Scientist: The binder covers a largely helical surface, with adjoining loops, on an AraC-type DNA-binding domain-containing protein from Vibrionales. We start from an antibody Fv.

Target: MNYAIEFHDANYPFLNVAARKKALKHSLLSVVEGLALIKLGKHEYAIEPGQHFWIPQGCLSALTFLPNTRVTRCAFSVRLTDVFPQQAGYVEPSALLSALIEKLVTTKARSEHQLNLLAVVRHEVLTLKPALTRSALTDSINQWTPGCESRVSIELCLVLTMREARKMKLSGKKQSEIVAKLFDNNLGEYEQLCFLVFGEAL

Starting design: VH: EVQLVESGGGLVQPGGSLRLSCAASGFTYTDQGIHWVRQAPGKGLEWVASIIPAFGIPYYADSVKGRFTISADTSKNTAYLQMNSLRAEDTAVYYCARYEEDEENPPLVRYYWGQGTLVTVSS VL: DIQMTQSPSSLSASVGDRVTITCRASQSRSRYFAWYQQKPGKAPKLLIYSATYLESGVPSRFSGSRSGTDFTLTISSLQPEDFATYYCQQLSYMRLTFGQGTKVEIK

Modelled complex:
């Protein structure tokens, strides 16, 4: 089938928080610009520009894309009979795989050229060796809680606080409670930051 | 040594426009927030606008919202403040400011300021 | 809105006096709290960073302290060159917030 392997180039101008869910396909996630966070069990891992992350089918995860983040993703149908890496984690692509991902960004979707490139990508991902490692940034994010002094920058703290506000809203908390707990009862600031960070009201 | 240099100030008529620049050099981190602060003659310090270049997020004081636009060019380590529809009360010295973190855990935060650029709005 | 209340707004003191300036912040976050000295026609000069740490080149007679949301700048023995206006400052995510200033006059 022509769509057994898909390539996506996505841009996230605003904070994008995905719900926890099982992956329907294997995928290779590459961060070109910005920052992505993937929560796996108890830990959340930072994926920085130039890093690549393998997400096997059935992996239970929650993805967050920070504002101004650009990613590419290669997705592989479970119908493919290859034995793909079964663990989630950071990967070091070969020089060939890195070049293929770069070329795919400028290649017409569903073209014969794209299909040929993706066929080679299919073979290149089979030898990836996913590993979960902890950068200083990953450790800082895992230690972060709202309102505490922490190792994360104030800029990242803003984004994580806004994500917490969204979590509180989805759990049924009233806006007044969110603003009291996270924004010192400054409703105007909260409303402004919602539009700036999420692009919309929560 | 870290340095911030403001430029672009001058005399302008009410309703006019000016564009201020803040050129940064010597900073270890280039993605942290850049802040504009102003001080009217004989008055205190007033925050005007900020931008987080890494996230592309600008934020404005109510007094300038809708009239001023902050932007950043990370390749030049420069922030800009486009000031439109200027009023007499915008007359001030405009400073840019930025922080850096040291290697402590948690890091200590030290602020750096430019010398300022004067904006005079007068008919 | 986030506010800081700085007191006193002005004071007169003699050389050698101990001077205390207080700033009540809306948050107790000390890492982003700073004290500045400003002389006429000059940019603000950083004195104290992260609430309690003395900036390089600032005389040891200056010190900062914190108790909860109350921040204090102390000059242990006032000198003639300490005539200036003093500001407290904090950073709340993207917004810098300043005290209204304390003008210190030497008698």
């Amino acid at each position: 089938m022509n769509y057994a392997i898909e390539f996506h180039d996505a841009n996230y101008p605003f904070l994008n928080v995905a719900a926890r869910k099982k992956a329907l396909k294997h995928s290779l996630l590459s961060v070109v610009e910005g920052l992505a966070l993937i929560k796996l069990g108890k830990h959340e891992y930072a994926i920085e520009p130039g890093q690549h992350f393998w997400i096997p089918q059935g992996c239970l995860s929650a993805l967050t894309f920070l504002p101004n983040t650009r990613v590419t993703r290669c997705a592989f149908s479970v119908r493919l009979t290859d034995v793909f890496p079964q663990q989630a984690g950071y990967v070091e692509p070969s020089a060939l795989l890195s070049a293929l991902i770069e070329k795919l960004v400028t290649t017409k979707a569903r073209s014969e050229h794209q299909l040929n490139l993706l066929a080679v990508v299919r073979h290149e991902v089979l030898t990836l060796k996913p590993a979960l490692t902890r950068s200083a940034l990953t450790d800082s994010i895992n230690q972060w809680t709202p309102g505490c002094e922490s190792r994360v920058s104030i800029e990242l703290c803003l984004v994580l606080t806004m994500r917490e506000a969204r979590k509180m809203k989805l759990s049924g908390k009233k806006q007044s409670e969110i603003v009291a707990k996270l924004f010192d009862n400054n409703l105007g600031e909260y409303e402004q930051l919602c539009f700036l960070v999420f692009g919309e009201a929560l | 040594e870290v340095q911030l240099v403001e430029s672009g100030g001058g005399l302008v008529q009410p309703g006019g426009s000016l564009r201020l620049s803040c050129a940064a050099s010597g900073f270890t981190y280039t993605d942290q927030g850049i802040h504009w602060v102003r001080q009217a003659p004989g008055k205190g310090l007033e925050w005007v606008a900020s931008i987080i270049p890494a996230f592309g997020i600008p934020y404005y004081a109510d007094s300038v919202k809708g009239r001023f636009t902050i932007s950043a060019d990370t390749s030049k380590n420069t922030a800009y403040l486009q000031m439109n529809s200027l009023r007499a009360e915008d007359t001030a010295v405009y400073y840019c400011a930025r922080y850096e973190e040291d290697e402590e855990n948690p890091p200590l935060v030290r602020y750096y300021w430019g010398q300022g650029t004067l904006v005079t709005v007068s008919s | 809105d986030i506010q800081m209340t700085q007191s006193p707004s002005s004071l007169s003191a003699s050389v050698g006096d101990r001077v205390t300036i207080t700033c009540r912040a809306s948050q107790s976050r000390s890492r982003y709290f700073a004290w500045y000295q400003q002389k006429p026609g000059k940019a603000p000069k950083l004195l104290i960073y992260s609430a309690t740490y003395l900036e390089s080149g600032v005389p040891s007679r200056f010190s900062g302290s914190r108790s909860g949301t109350d921040f204090t700048l102390t000059i242990s023995s006032l000198q003639p060159e300490d005539f200036a206006t003093y500001y407290c400052q904090q950073l709340s995510y993207m917004r810098l917030t300043f005290g209204q200033g304390t003008k210190v006059e030497i008698k």

Colleague: All structures and outcomes here are computed, with no experimental check. Numbering is sequential along each chain. Binder residues are labelled heavy or light; the others are the target's.

Scientist: Heavy Y99 touches I154 and hydrogen-bonds to E155, while heavy E104 and heavy P107 meet R151. Is heavy Y99F + heavy E104L + heavy P107L likely to make the binder stickier?

Colleague: No, likely far less sticky. No reliable pose emerges. Losing the hydroxyl that bonds to E155 may matter, but the mutations aren't separated.

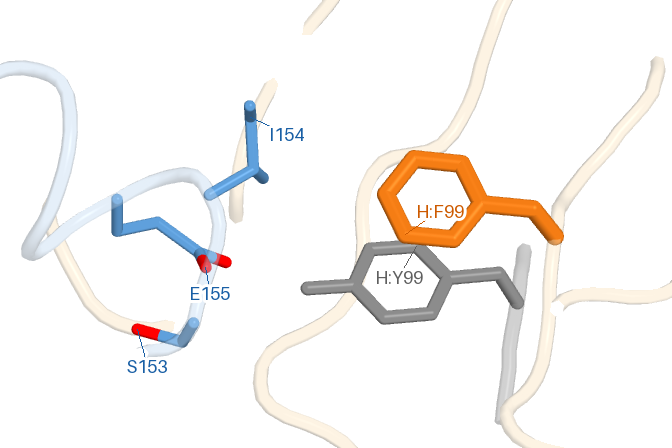
Heavy Y99F near S153, I154 and E155, with the old side chain gray, the new one orange and the target blue. Throughout, dashed lines are the polar contacts of just the one model drawn; the text follows the consensus of the predictions, so the two can differ.

Scientist: Heavy A54's backbone bonds to N68, heavy F55 lies against L66, P67, E155, L156 and V159, and light R29 grazes E149 and I154. Might heavy A54K + heavy F55Y + light R29I bind more poorly?

Colleague: Yes, poorer binding is expected. Most contacts persist, but heavy I57 leaves P67 and heavy Y59 leaves L196, perhaps loosening the hydrophobic packing.

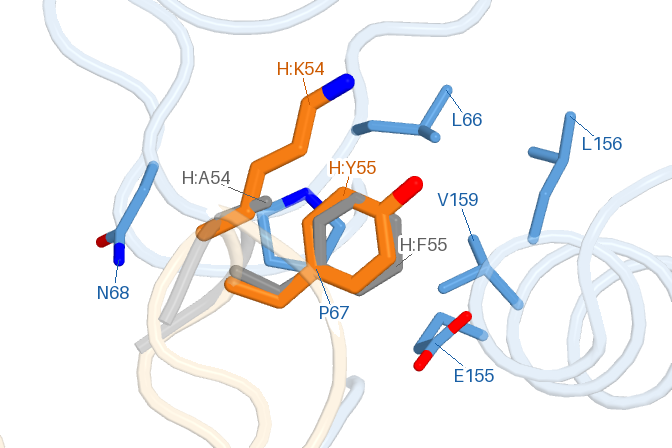
Heavy F55Y and heavy A54K near P67, N68 and E155.

Scientist: Heavy I57 rests on P67, L196 and V197. How does heavy A54M + heavy I57F affect recognition?

Colleague: Predicted recognition improves, making this the current lead. The methionine keeps the N68 bond and reaches L35, while the larger phenylalanine may fill the same nonpolar patch better.

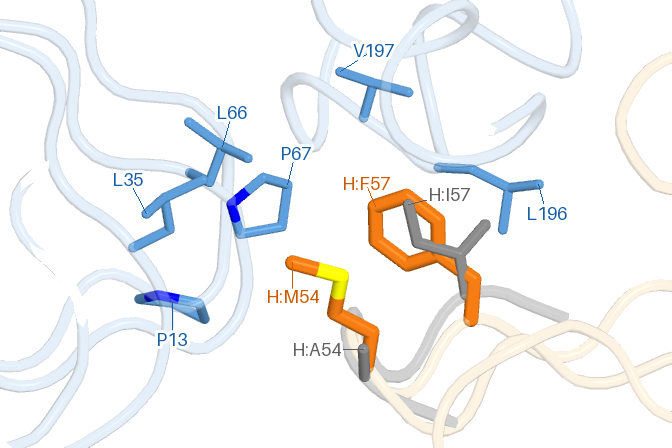
Heavy I57F and heavy A54M near L35, P67, L196 and V197.

Scientist: I only have budget for improvements. Does heavy F57D + light R31Y qualify? It replaces that ring and an arginine paired with E149.

Colleague: It doesn't; predicted binding falls sharply. The salt bridge goes, and aspartate only skims the patch, where a charge is probably unwelcome.

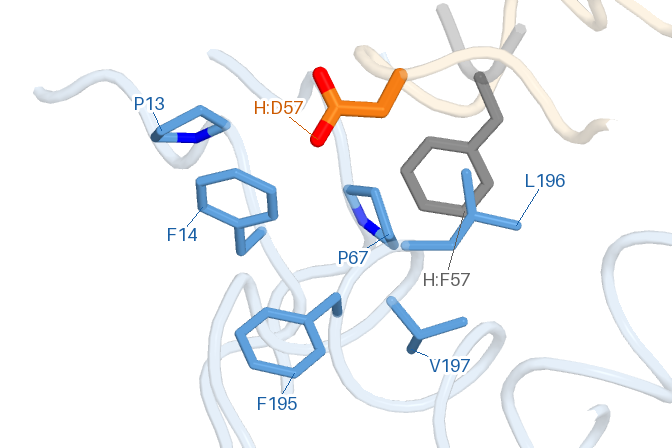
Heavy F57D near P67, L196 and V197.

Scientist: Is heavy F55L + heavy F57D likely to be stickier, replacing both rings around P67?

Colleague: No, likely far less sticky. The leucine shifts toward L196, leaving E155 and V159, and aspartate again makes little contact. Both variants with heavy F57D fare badly, casting suspicion on it.

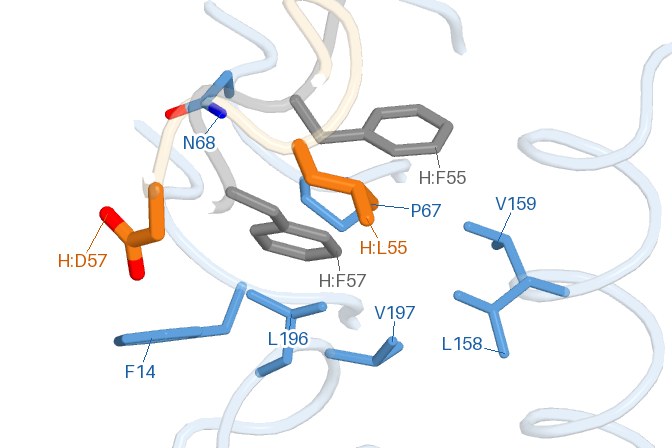
Heavy F55L and heavy F57D near P67, V159 and L196.

Scientist: Heavy M54 touches L35, heavy N105 grazes R151, and heavy P106 meets E149. Might heavy M54I + heavy N105D + heavy P106F bind more poorly?

Colleague: Yes, poorer binding is expected. The aspartate's backbone bonds to R151, but the L35 contact and the proline's packing disappear. Either loss could contribute.

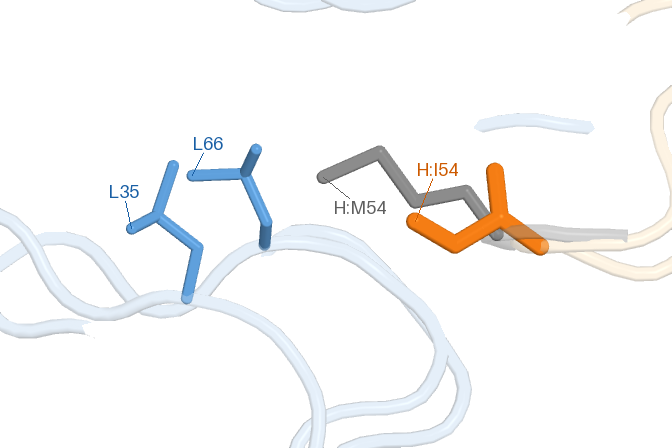
Heavy M54I near L35 and L66.

Scientist: Light L91 sits against I154, as does heavy Y99. What does heavy Y99W + light L91D do to recognition?

Colleague: Predicted recognition suffers greatly, with no dependable pose. Extra bulk beside E155, or a charge against nonpolar I154, could be responsible.

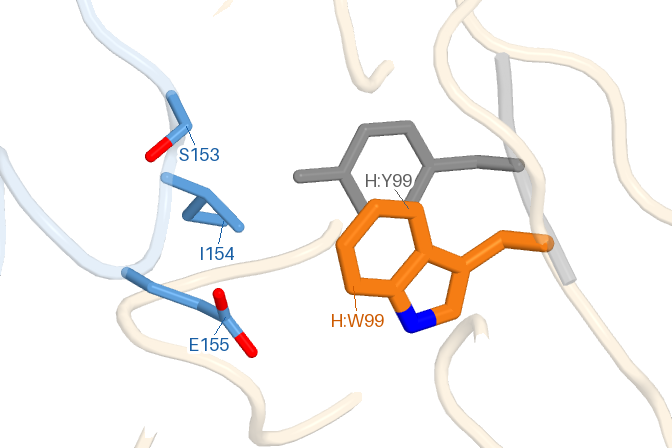
Heavy Y99W near S153, I154 and E155.

Scientist: Does heavy F55Y + light L91A earn my budget, changing the ring by V159 and that same leucine?

Colleague: It doesn't; predicted binding is flat. The new hydroxyl bonds to E155's backbone, while alanine hardly reaches I154. A gain and a loss may cancel.

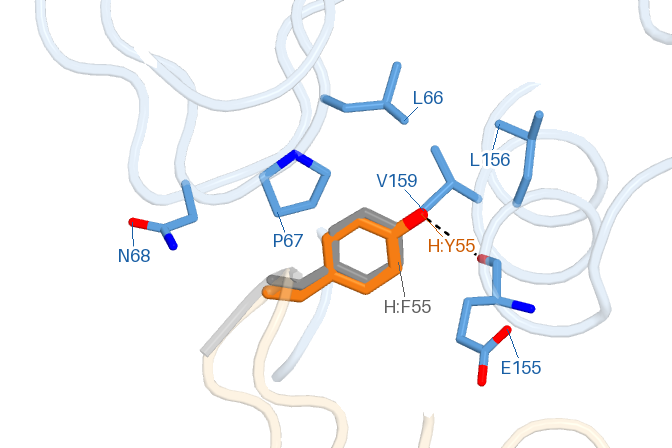
Heavy F55Y near P67, E155 and V159.

Scientist: Heavy I52 touches E155. Is heavy I52V + light L91Y, again replacing the leucine on I154, likely to be stickier?

Colleague: No, likely less sticky. Valine keeps its contact and tyrosine adds a bond to E155, but heavy Q32 loses E155 and light Y93 loses C157. Crowding is one possibility.

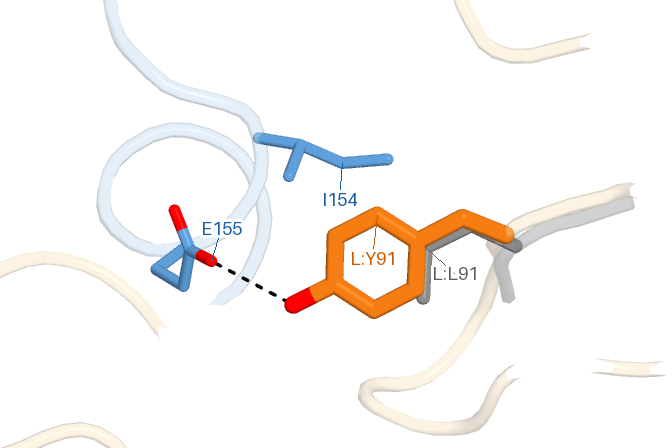
Light L91Y near I154 and E155.

Scientist: Heavy Q32 and heavy F55 both lean on E155. Might heavy Q32R + heavy F55Y bind more poorly?

Colleague: No; it should bind better, and becomes the current lead. Arginine spans S153 and E155, and tyrosine bonds to E155's backbone. Positive charge plausibly suits that acidic residue, though either mutation could contribute.

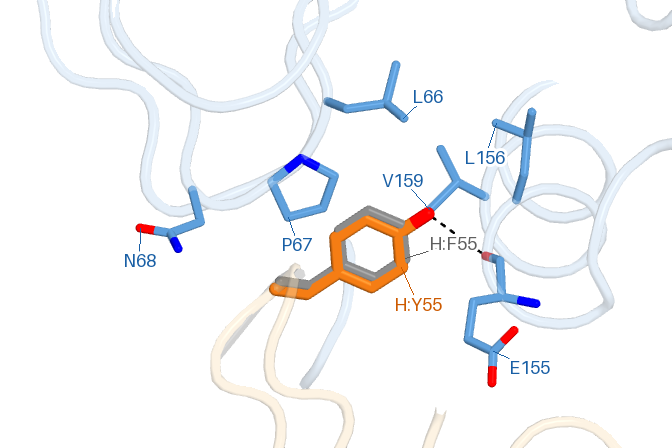
Heavy F55Y near P67, E155 and V159.

Scientist: Heavy Y55 and heavy Y99 now both hydrogen-bond to E155. How does heavy Y55F + heavy Y99Q affect recognition?

Colleague: Predicted recognition is essentially the same. Phenylalanine loses its bond but keeps the packing. Glutamine still bonds to E155, suggesting that a suitable donor matters more than a ring at heavy 99.

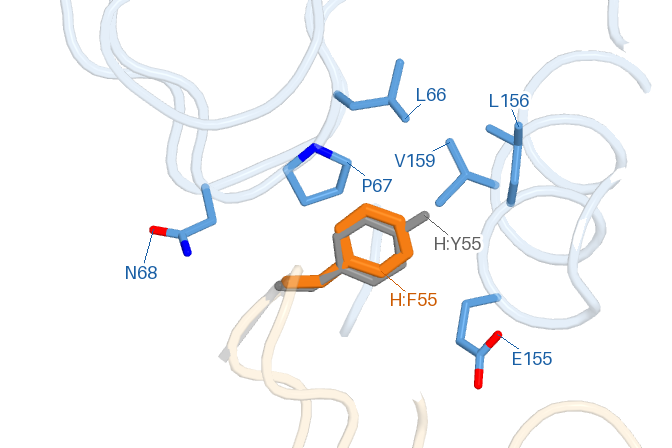
Heavy Y55F near P67, E155 and V159.

Scientist: Heavy G56 grazes N68, light R31 pairs with E149, and light Y93 covers I154, C157, L158 and F183. Does heavy G56R + light R31G + light Y93A make my budget?

Colleague: It doesn't; predicted binding is level. Glycine keeps a backbone bond to E149, and alanine meets E189 and L193. The new arginine pairs with E33 and bonds to N68, possibly offsetting the lost side chains.

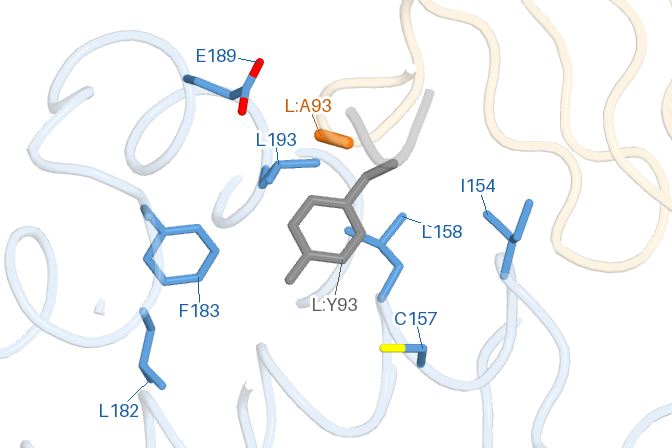
Light Y93A near L158, F183, E189 and L193.

Scientist: Heavy F57 still covers P67, L196 and V197, and heavy N105 grazes R151. Is heavy F57Y + heavy N105Y likely to be stickier?

Colleague: No, likely far less sticky. Heavy Y105 bonds to R151, but heavy Y57 retains only L196. That patch may not accommodate a hydroxyl.

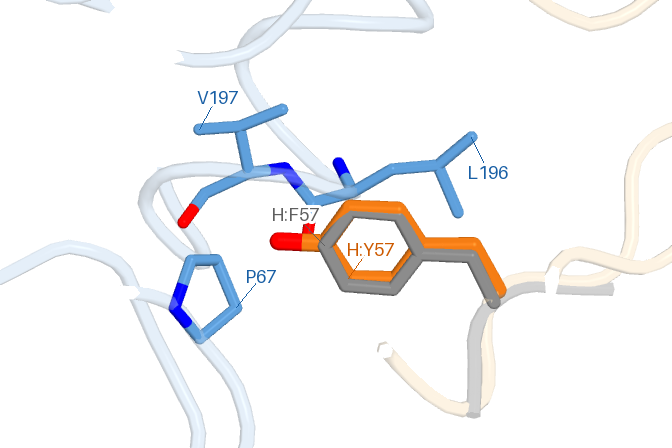
Heavy F57Y near P67, L196 and V197.

Scientist: Heavy E104 has no stable contact, while light Y93 covers L158 and its neighbours. Might heavy E104D + light Y93G bind more poorly?

Colleague: Yes, poorer binding is expected. Aspartate only brushes R151, and glycine I154. Unlike in the alanine variant, no new contacts appear to compensate for the missing ring.

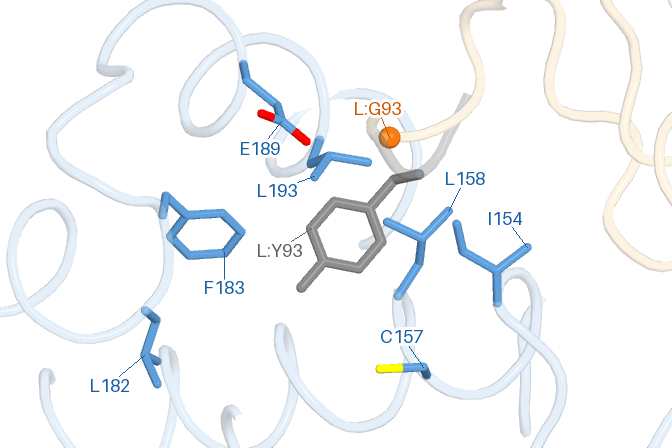
Light Y93G near I154, L158 and F183.

Scientist: Heavy N105 and heavy P107 graze R151, and light Y32 touches I154 and bonds to its backbone. How does heavy N105D + heavy P107R + light Y32L affect recognition?

Colleague: Predicted recognition improves, so this becomes the current lead. Aspartate forms a salt bridge with R151, arginine lies against S150 and R151 despite the like charge, and leucine stays on I154. Heavy R32 also pairs with E155. Charge pairing may help, though heavy N105D appeared earlier in a poorer variant.

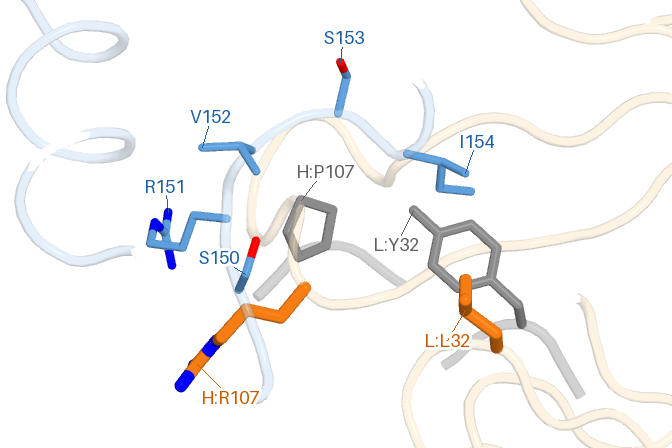
Light Y32L and heavy P107R near S150, R151 and I154.

Scientist: Heavy Y59 rests on Q192 and L196. Is heavy Y59V + heavy D105Y, which also replaces R151's acidic partner, worth my budget?

Colleague: No; predicted binding is flat. Valine keeps only Q192, while tyrosine lies against S150 and R151, perhaps substituting for the salt bridge. Its tolerance here points toward heavy F57Y in the earlier drop.

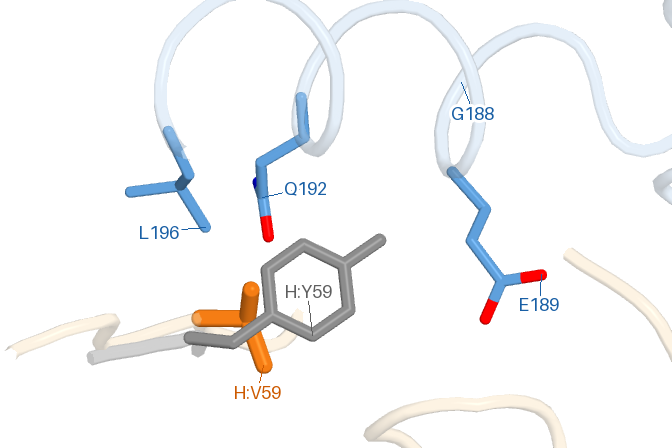
Heavy Y59V near Q192 and L196.

Scientist: Heavy M54 meets N68 and E155, heavy Y59 meets Q192 and L196, and light L32 meets I154. Is heavy M54Y + heavy Y59V + light L32W likely to be stickier?

Colleague: No, likely less sticky. Tyrosine reaches G34 and tryptophan adds C157, but valine makes scant contact and heavy E101 loses S153 and I154. The bulkier rings may disturb the fit.

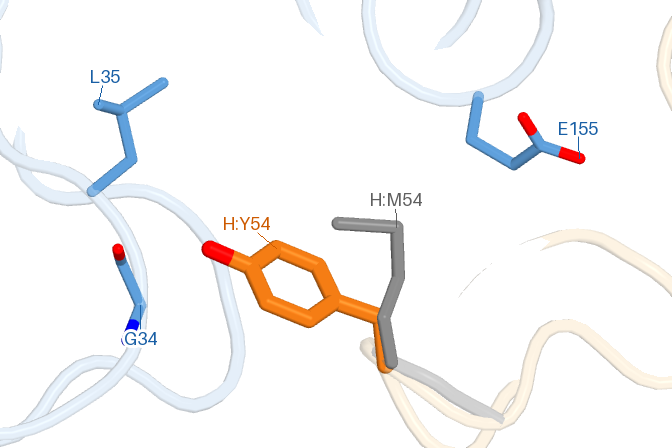
Heavy M54Y near G34, L35 and E155.

Scientist: Which design is best overall?

Colleague: The current lead, predicted to bind far better than the start. It carries heavy Q32R + heavy A54M + heavy F55Y + heavy I57F + heavy N105D + heavy P107R + light Y32L.

Final design: VH: EVQLVESGGGLVQPGGSLRLSCAASGFTYTDRGIHWVRQAPGKGLEWVASIIPMYGFPYYADSVKGRFTISADTSKNTAYLQMNSLRAEDTAVYYCARYEEDEEDPRLVRYYWGQGTLVTVSS VL: DIQMTQSPSSLSASVGDRVTITCRASQSRSRLFAWYQQKPGKAPKLLIYSATYLESGVPSRFSGSRSGTDFTLTISSLQPEDFATYYCQQLSYMRLTFGQGTKVEIK

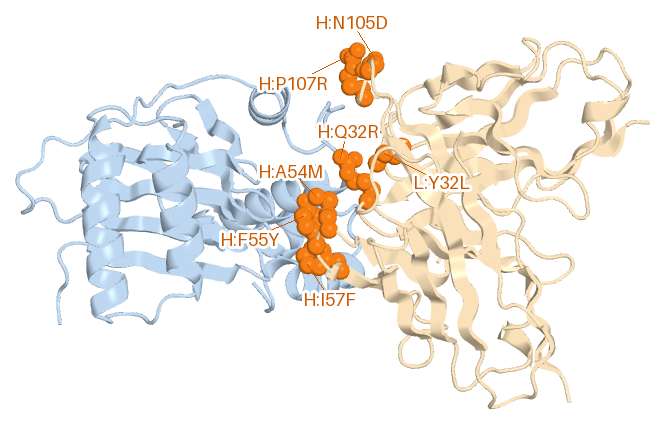
The whole final complex, with the target pale blue, the binder pale orange and changed side chains as orange spheres.

Scientist: What does this target want from a binder?

Colleague: The predictions favor surrounding E155 with a hydrogen-bond donor at heavy 99, tyrosine or glutamine, and arginine at heavy 32. They favor phenylalanine at heavy 57 on P67, L196 and V197, either tyrosine or phenylalanine at heavy 55, and methionine at heavy 54. Leucines at light 32 and light 91 suit I154, light Y93 covers L158 and F183, and R151 accepts aspartate or tyrosine at heavy 105.

They argue against aspartate or tyrosine at heavy 57, phenylalanine or tryptophan at heavy 99, charge or bulk at light 91, and glycine at light 93. Because mutations always come in groups, each preference remains an inference.